Engineer: The target is a bacterial type II toxin-antitoxin system RelE family toxin.

Target sequence: MCLREARLISAWIRKNLEGCTDLRLHGKPLTGDRAEQWRYRVGNYRILAEISDEDERVTILVLKIGDRKDIYND

Starting binder: PSLEEEVARVRQQVKEEMKAGVKRGDEKAVREAQRSAVKKVKDIIKKHGDSEESRREFRRMTIRMLRDYVLLL

A model of the two together, with the target as the first chain:
Amino acid sequence: MCLREARLISAWIRKNLEGCTDLRLHGKPLTGDRAEQWRYRVGNYRILAEISDEDERVTILVLKIGDRKDIYND
Amino acid sequence: PSLEEEVARVRQQVKEEMKAGVKRGDEKAVREAQRSAVKKVKDIIKKHGDSEESRREFRRMTIRMLRDYVLLL
Repeated sequence: MCLREARLISAWIRKNLEGCTDLRLHGKPLTGDRAEQWRYRVGNYRILAEISDEDERVTILVLKIGDRKDIYND
Repeated sequence: PSLEEEVARVRQQVKEEMKAGVKRGDEKAVREAQRSAVKKVKDIIKKHGDSEESRREFRRMTIRMLRDYVLLL
């Protein structure tokens, strides 16, 4: 991933997730055995993340960042 | 030290740990560093007290950790 793409993704995260109380608003849940996993779409890239919400404490952990063609082929 | 100061220290520590993991291609180490940081911040919040401010700081830290990771890739 080149610096330009990293900066675009970082700016998207800042704009859409930082300061947002509902991290799920901008993403889609995965289905099946990945039910707590979420993906965000940033251009040709996807951020695959686990979102946990325990006692009103919301955690986002990045599982994978990659091109949309490859991120689901694991 | 304040809640913000303790959380900032954890964020800096996890950034260095993720940087090392990324450099050696160790994705499991990166995930472990992230999970450890979340646990440390949960412990900090227990010490300072659960509040709307502490929940806001916790969420902010996890998002900023994600941004740090993106910039390391």

Analyst: All structures and outcomes here are computed by a prediction model, and real binding may differ.

Engineer: The first round changes R to I at position 67, in the binder's third helix. What happens?

Analyst: It scores level with the starting design, which stays. Arginine hydrogen-bonds to the target's S10 and forms a salt bridge with E18, but lies near the like-charged R14. Isoleucine keeps only the contacts with I13 and R14, so losing the polar bonds may be offset by removing that repulsion.

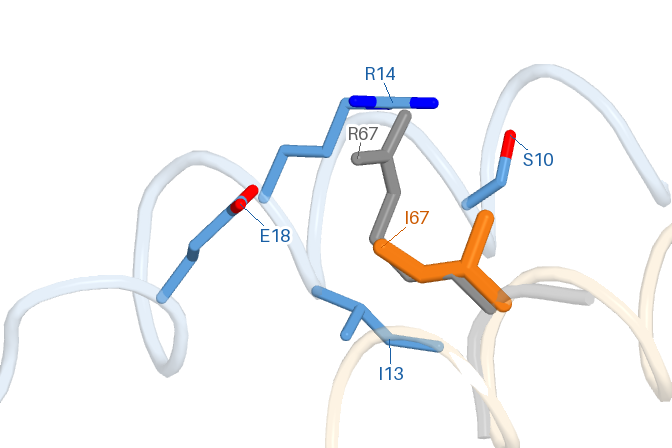
R to I at position 67 near S10, I13, R14 and E18, with the old side chain gray, the new one orange and target residues blue. Here and below, any dashes link polar atoms that lie close in one sampled model; the text counts only contacts that most of the models share.

Engineer: And R to W at position 67?

Analyst: That scores below the start and is dropped. Tryptophan lies against the target's I13, R14 and E18 without arginine's polar bonds. Binder residues 59, 63 and 71 also lose contacts, suggesting that the bulky ring unsettles the helix's fit.

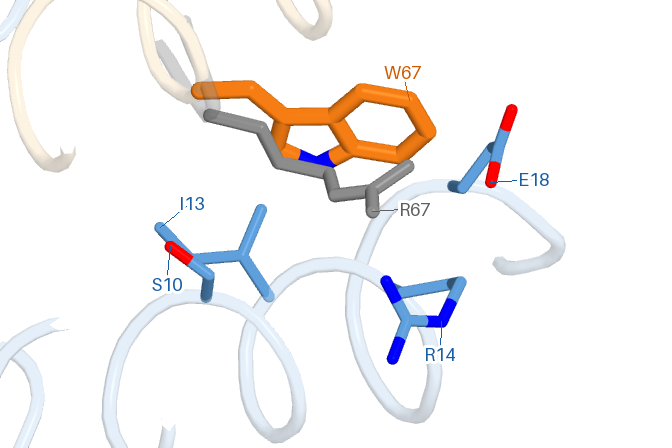
R to W at position 67, with the target's S10, I13, R14 and E18.

Engineer: What about V to R at position 70, near that helix's end?

Analyst: It scores far below the start, so valine stays. Valine nestles against the target's A6 and I9, a nonpolar patch that probably cannot accommodate a long, charged side chain. The variant's placement is too uncertain to read new contacts from.

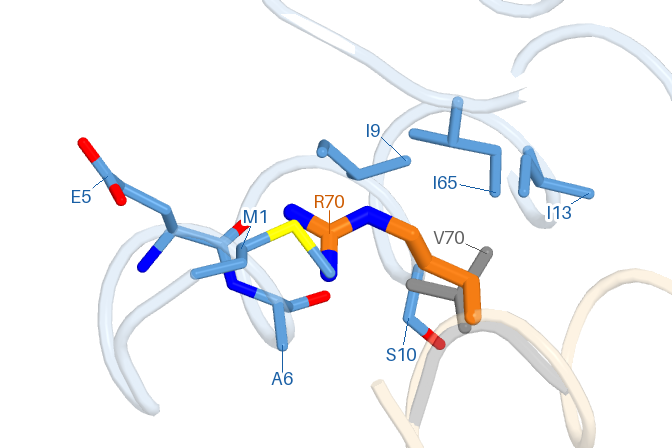
V to R at position 70, overlaid on the earlier design's pose near the target's A6, I9 and I13.

Engineer: How does L to M at position 66 fare?

Analyst: Scoring above the start, it becomes the best design so far. Leucine touches the target's I13 and V62, while methionine also reaches L17, I47 and I60. Its flexible, unbranched chain seems to fill this hydrophobic pocket between helix and strands better. The binder's Q34 also gains contact with the target's L61 and V62.

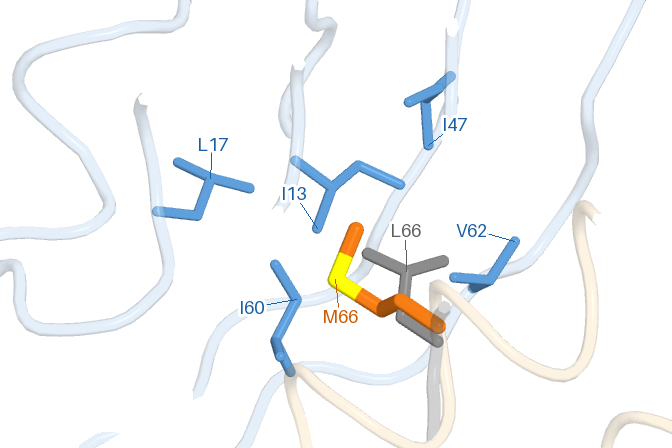
L to M at position 66, among the target's I13, L17, I47, I60 and V62.

Engineer: With M66 in place, what does R to F at position 59 do?

Analyst: The result falls below the best design so far and is set aside. Arginine only grazes the target's C20, T21 and V58, whereas phenylalanine rests against C20 and L23. That closer contact doesn't explain the decline.

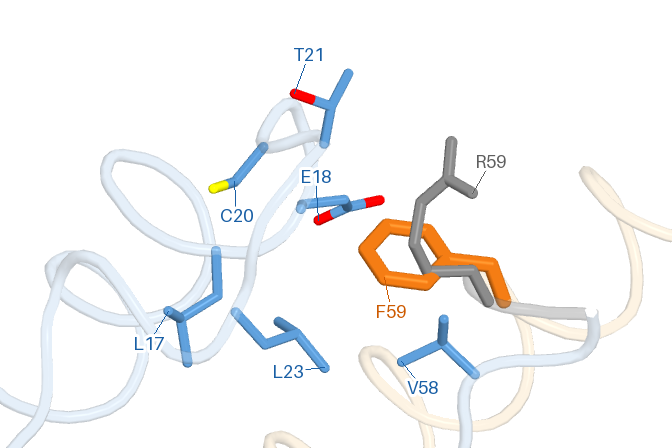
R to F at position 59, near the target's C20, T21, L23 and V58.

Engineer: And D to E at position 50, in a binder loop?

Analyst: The score is about unchanged, so aspartate stays. Either acid forms a salt bridge with the target's R57, and the extra length appears to add nothing.

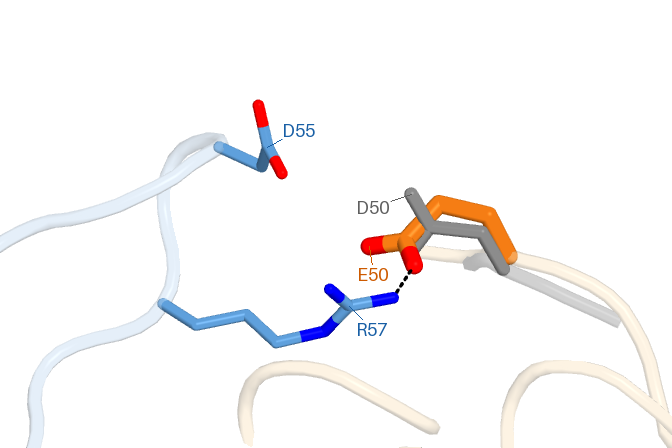
D to E at position 50, beside the target's D55 and R57.

Engineer: What about R to K at position 64, in the third helix?

Analyst: It scores about even with the best design so far and isn't kept. Arginine's salt bridge to the target's E18 dwindles to a glancing contact with lysine, so that bridge seems dispensable.

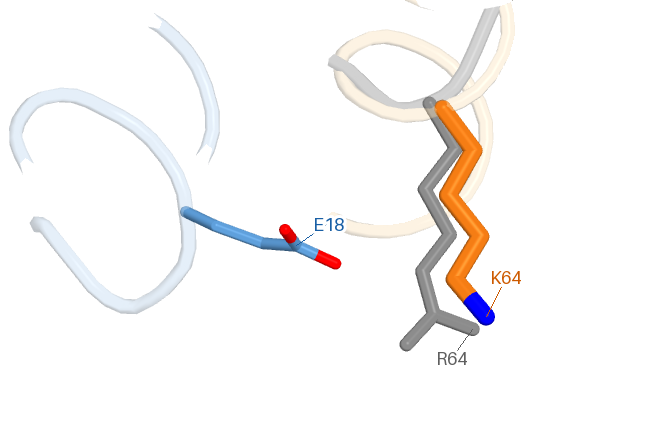
R to K at position 64, beside the target's E18.

Engineer: This round combines F to N at position 58, R to I at position 59 and R to K at position 60. How does it do?

Analyst: Together they score level, and none is carried forward. Position 58 trades contact with the target's R57, V58 and T59 for a hydrogen bond to the V58 backbone. I59 only brushes V58, and K60 loses arginine's faint contact with E18. Gains and losses may cancel.

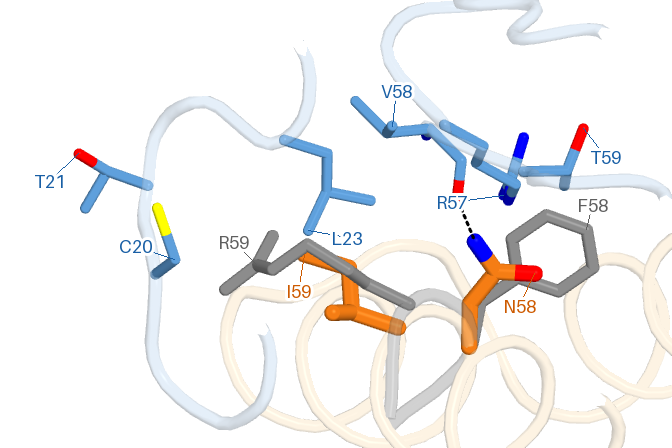
F to N at position 58 and R to I at position 59, near the target's T21, R57, V58 and T59.

Engineer: And T to Q at position 62, mid-helix?

Analyst: This scores far above the best design so far and replaces it. Threonine leans on the target's T59. Glutamine reaches I60 and hydrogen-bonds to the backbone of both V58 and I60. Its amide can donate and accept hydrogen bonds, which probably suits this strand's exposed edge, even though the binder's R55 loses its salt bridge to E56.

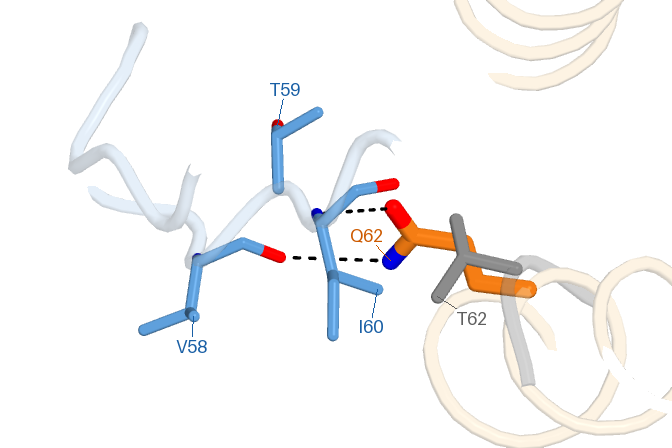
T to Q at position 62, alongside the target's V58, T59 and I60.

Engineer: What comes of R to L at position 31, I to V at position 63 and L to Q at position 73?

Analyst: The combination scores above the best design so far, and all three are kept. In the second helix, L31 gives up a hydrogen bond to the target's L63 backbone but touches both L61 and L63. The binder's V63 keeps the target's L17 and E18 but loses L23, while the terminal Q73 keeps M1 and loses I65. Leucine meeting leucines is a plausible gain, but this round can't assign credit.

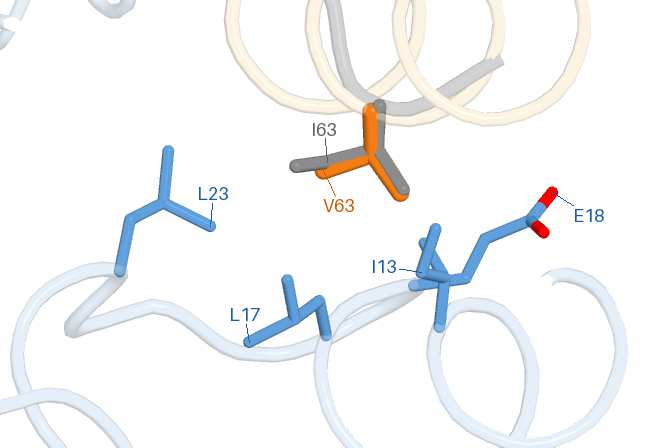
I to V at position 63, near the target's I13, L17, E18 and L23.

Engineer: Then L to I at position 31, V to T at position 63 and L to A at position 71?

Analyst: That set scores below the best design so far and is discarded. I31 loses the target's L61, and T63 brings a polar hydroxyl to the same L17 and E18 contacts. Alanine gives up leucine's reach to the target's A6, R7 and S10. Any of these could contribute.

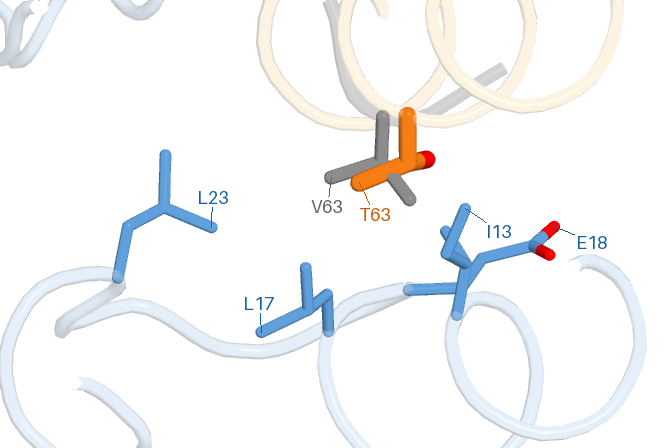
V to T at position 63, with the target's I13, L17, E18 and L23.

Engineer: What about Q to N at position 34, in the second helix?

Analyst: It comes in below the best design so far, so glutamine stays. Glutamine lies along the target's L61 and V62 and hydrogen-bonds to the V62 backbone. Asparagine just skims L61, apparently too short to make that bond.

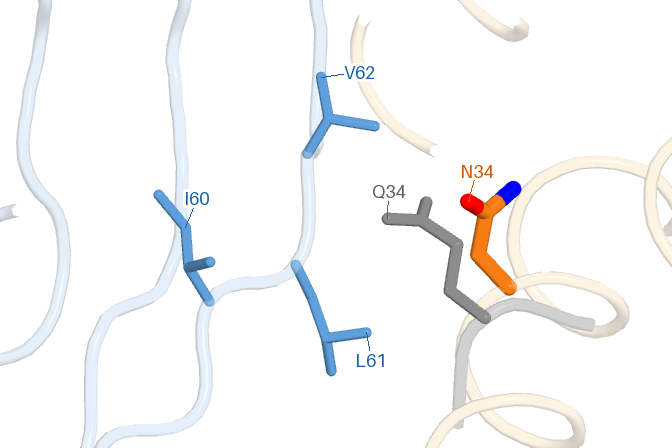
Q to N at position 34, beside the target's I60, L61 and V62.

Engineer: And V to I at position 63, restoring the original residue?

Analyst: The two score about alike, and valine remains. Both touch the target's L17 and E18, and isoleucine regains L23 while the binder's R59 loses it. The earlier three-change gain therefore probably came from position 31, position 73 or both.

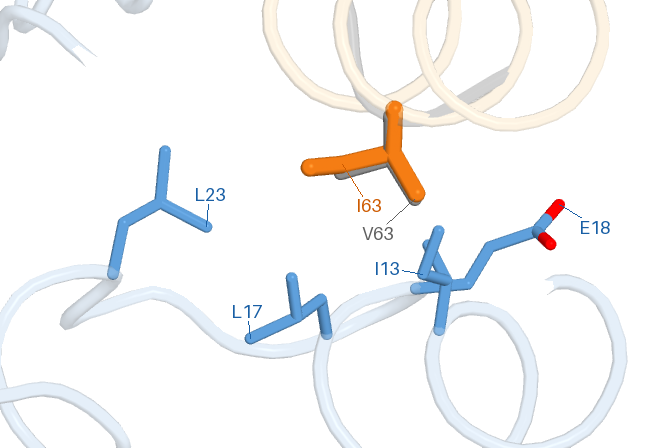
V to I at position 63, near the target's I13, L17, E18 and L23.

Engineer: How does R to Q at position 67 compare?

Analyst: It scores below the best design so far and is dropped. Glutamine keeps the target's I13 and a hydrogen bond to the S10 backbone, but loses the other S10 bond, the E18 bridge and contact with R14. Isoleucine held level without polar bonds, so the lost R14 contact may matter.

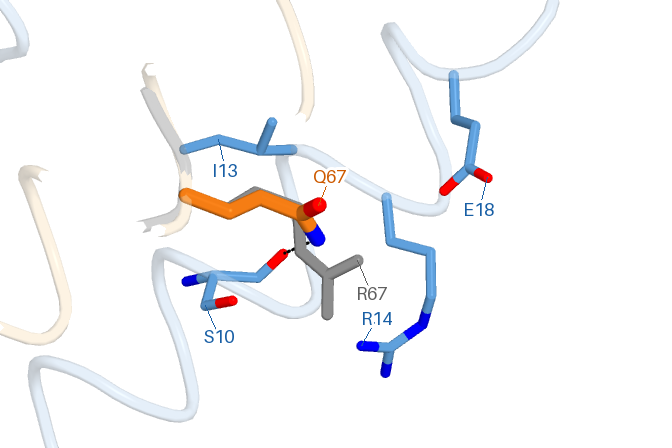
R to Q at position 67, with the target's S10, I13, R14 and E18.

Engineer: What about L to R at position 31, Q to T at position 62 and M to L at position 66?

Analyst: These reversions score far below the best design so far, which stands. R31 hardly meets the target's V62 and L63. T62 bonds to the I60 backbone but not to V58, and L66 loses L17 and I47. That fits the earlier gains at 62 and 66, though the shares can't be separated.

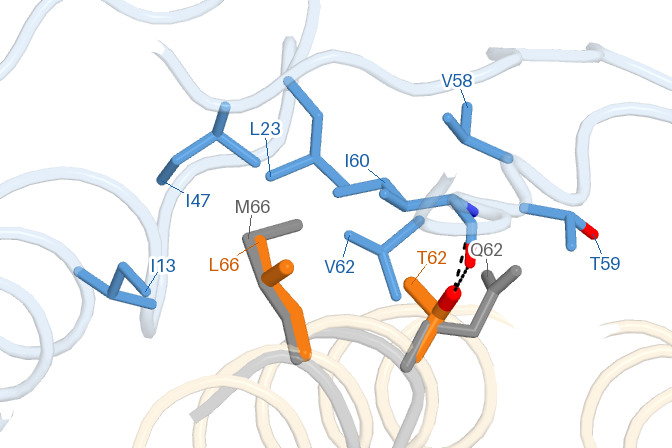
M to L at position 66 and Q to T at position 62, near the target's I13, I47, V58, I60 and V62.

Engineer: And Q to N at position 62, R to E at position 64 and M to L at position 66?

Analyst: The score lands far below the best design so far, and none is kept. The shorter N62 bonds to the target's I60 backbone but misses V58. E64 replaces a salt bridge with a like charge beside the target's E18, and L66 again loses L17 and I47. All three are plausible costs.

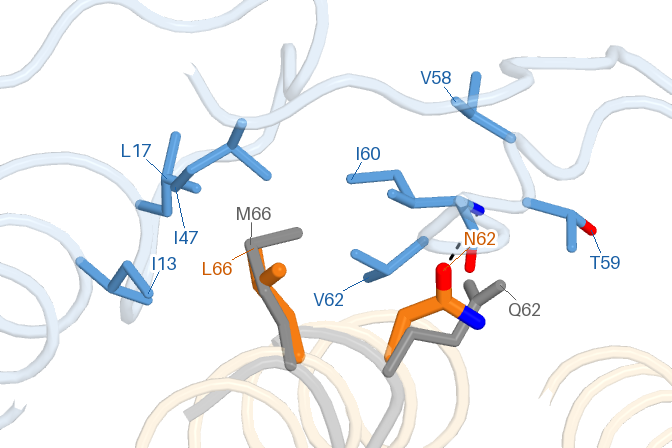
M to L at position 66 and Q to N at position 62, near the target's I13, L17, I47, V58 and I60.

Engineer: What does V to P at position 70 do?

Analyst: It scores on a par with the best design so far, so valine stays. Proline keeps the target's A6, I9 and I65 and adds S10. It is compact and nonpolar, and its tendency to break helices may matter little so near the end.

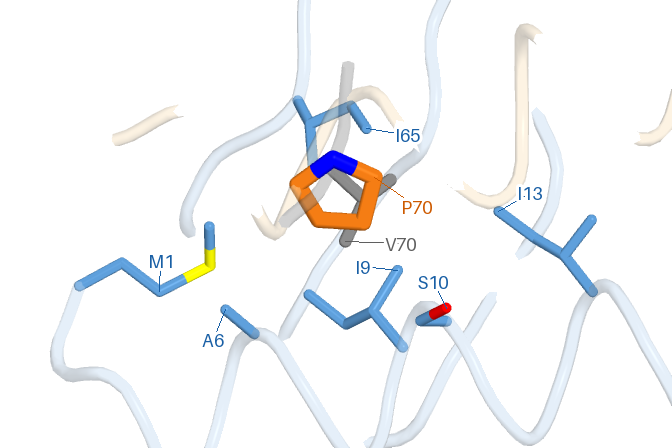
V to P at position 70, among the target's A6, I9, S10 and I65.

Engineer: Which design is best overall?

Analyst: The one from round ten, carrying L31, Q62, V63, M66 and Q73. It scores far above the start, with a confidently predicted interface.

Its sequence: PSLEEEVARVRQQVKEEMKAGVKRGDEKAVLEAQRSAVKKVKDIIKKHGDSEESRREFRRMQVRMMRDYVLLQ

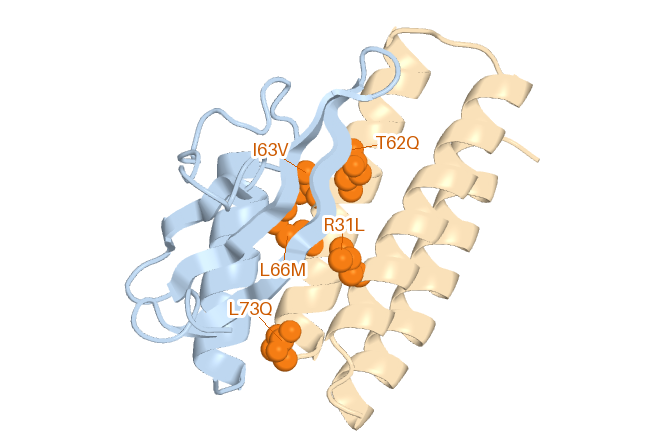
The final complex, with the target pale blue, the binder pale orange and side chains that differ from the start as orange spheres.

Engineer: So what does this target want from a binder?

Analyst: The predictions favor glutamines at binder positions 62 and 34, long enough to hydrogen-bond to the target's strand backbone at V58, I60 and V62. They favor methionine at 66 for the pocket around the target's I13, L17 and I47, and a compact nonpolar residue at 70 against A6 and I9. Arginine or isoleucine suits 67, valine or isoleucine suits 63, and either acid at 50 pairs with the target's R57. Leucines at 31 and 71 look useful, though neither was changed alone.

They disfavor arginine at 70, tryptophan or glutamine at 67, phenylalanine at 59 and shorter side chains at 34 or 62. An acid at 64, facing the target's E18, is also suspect, but appeared only alongside other changes.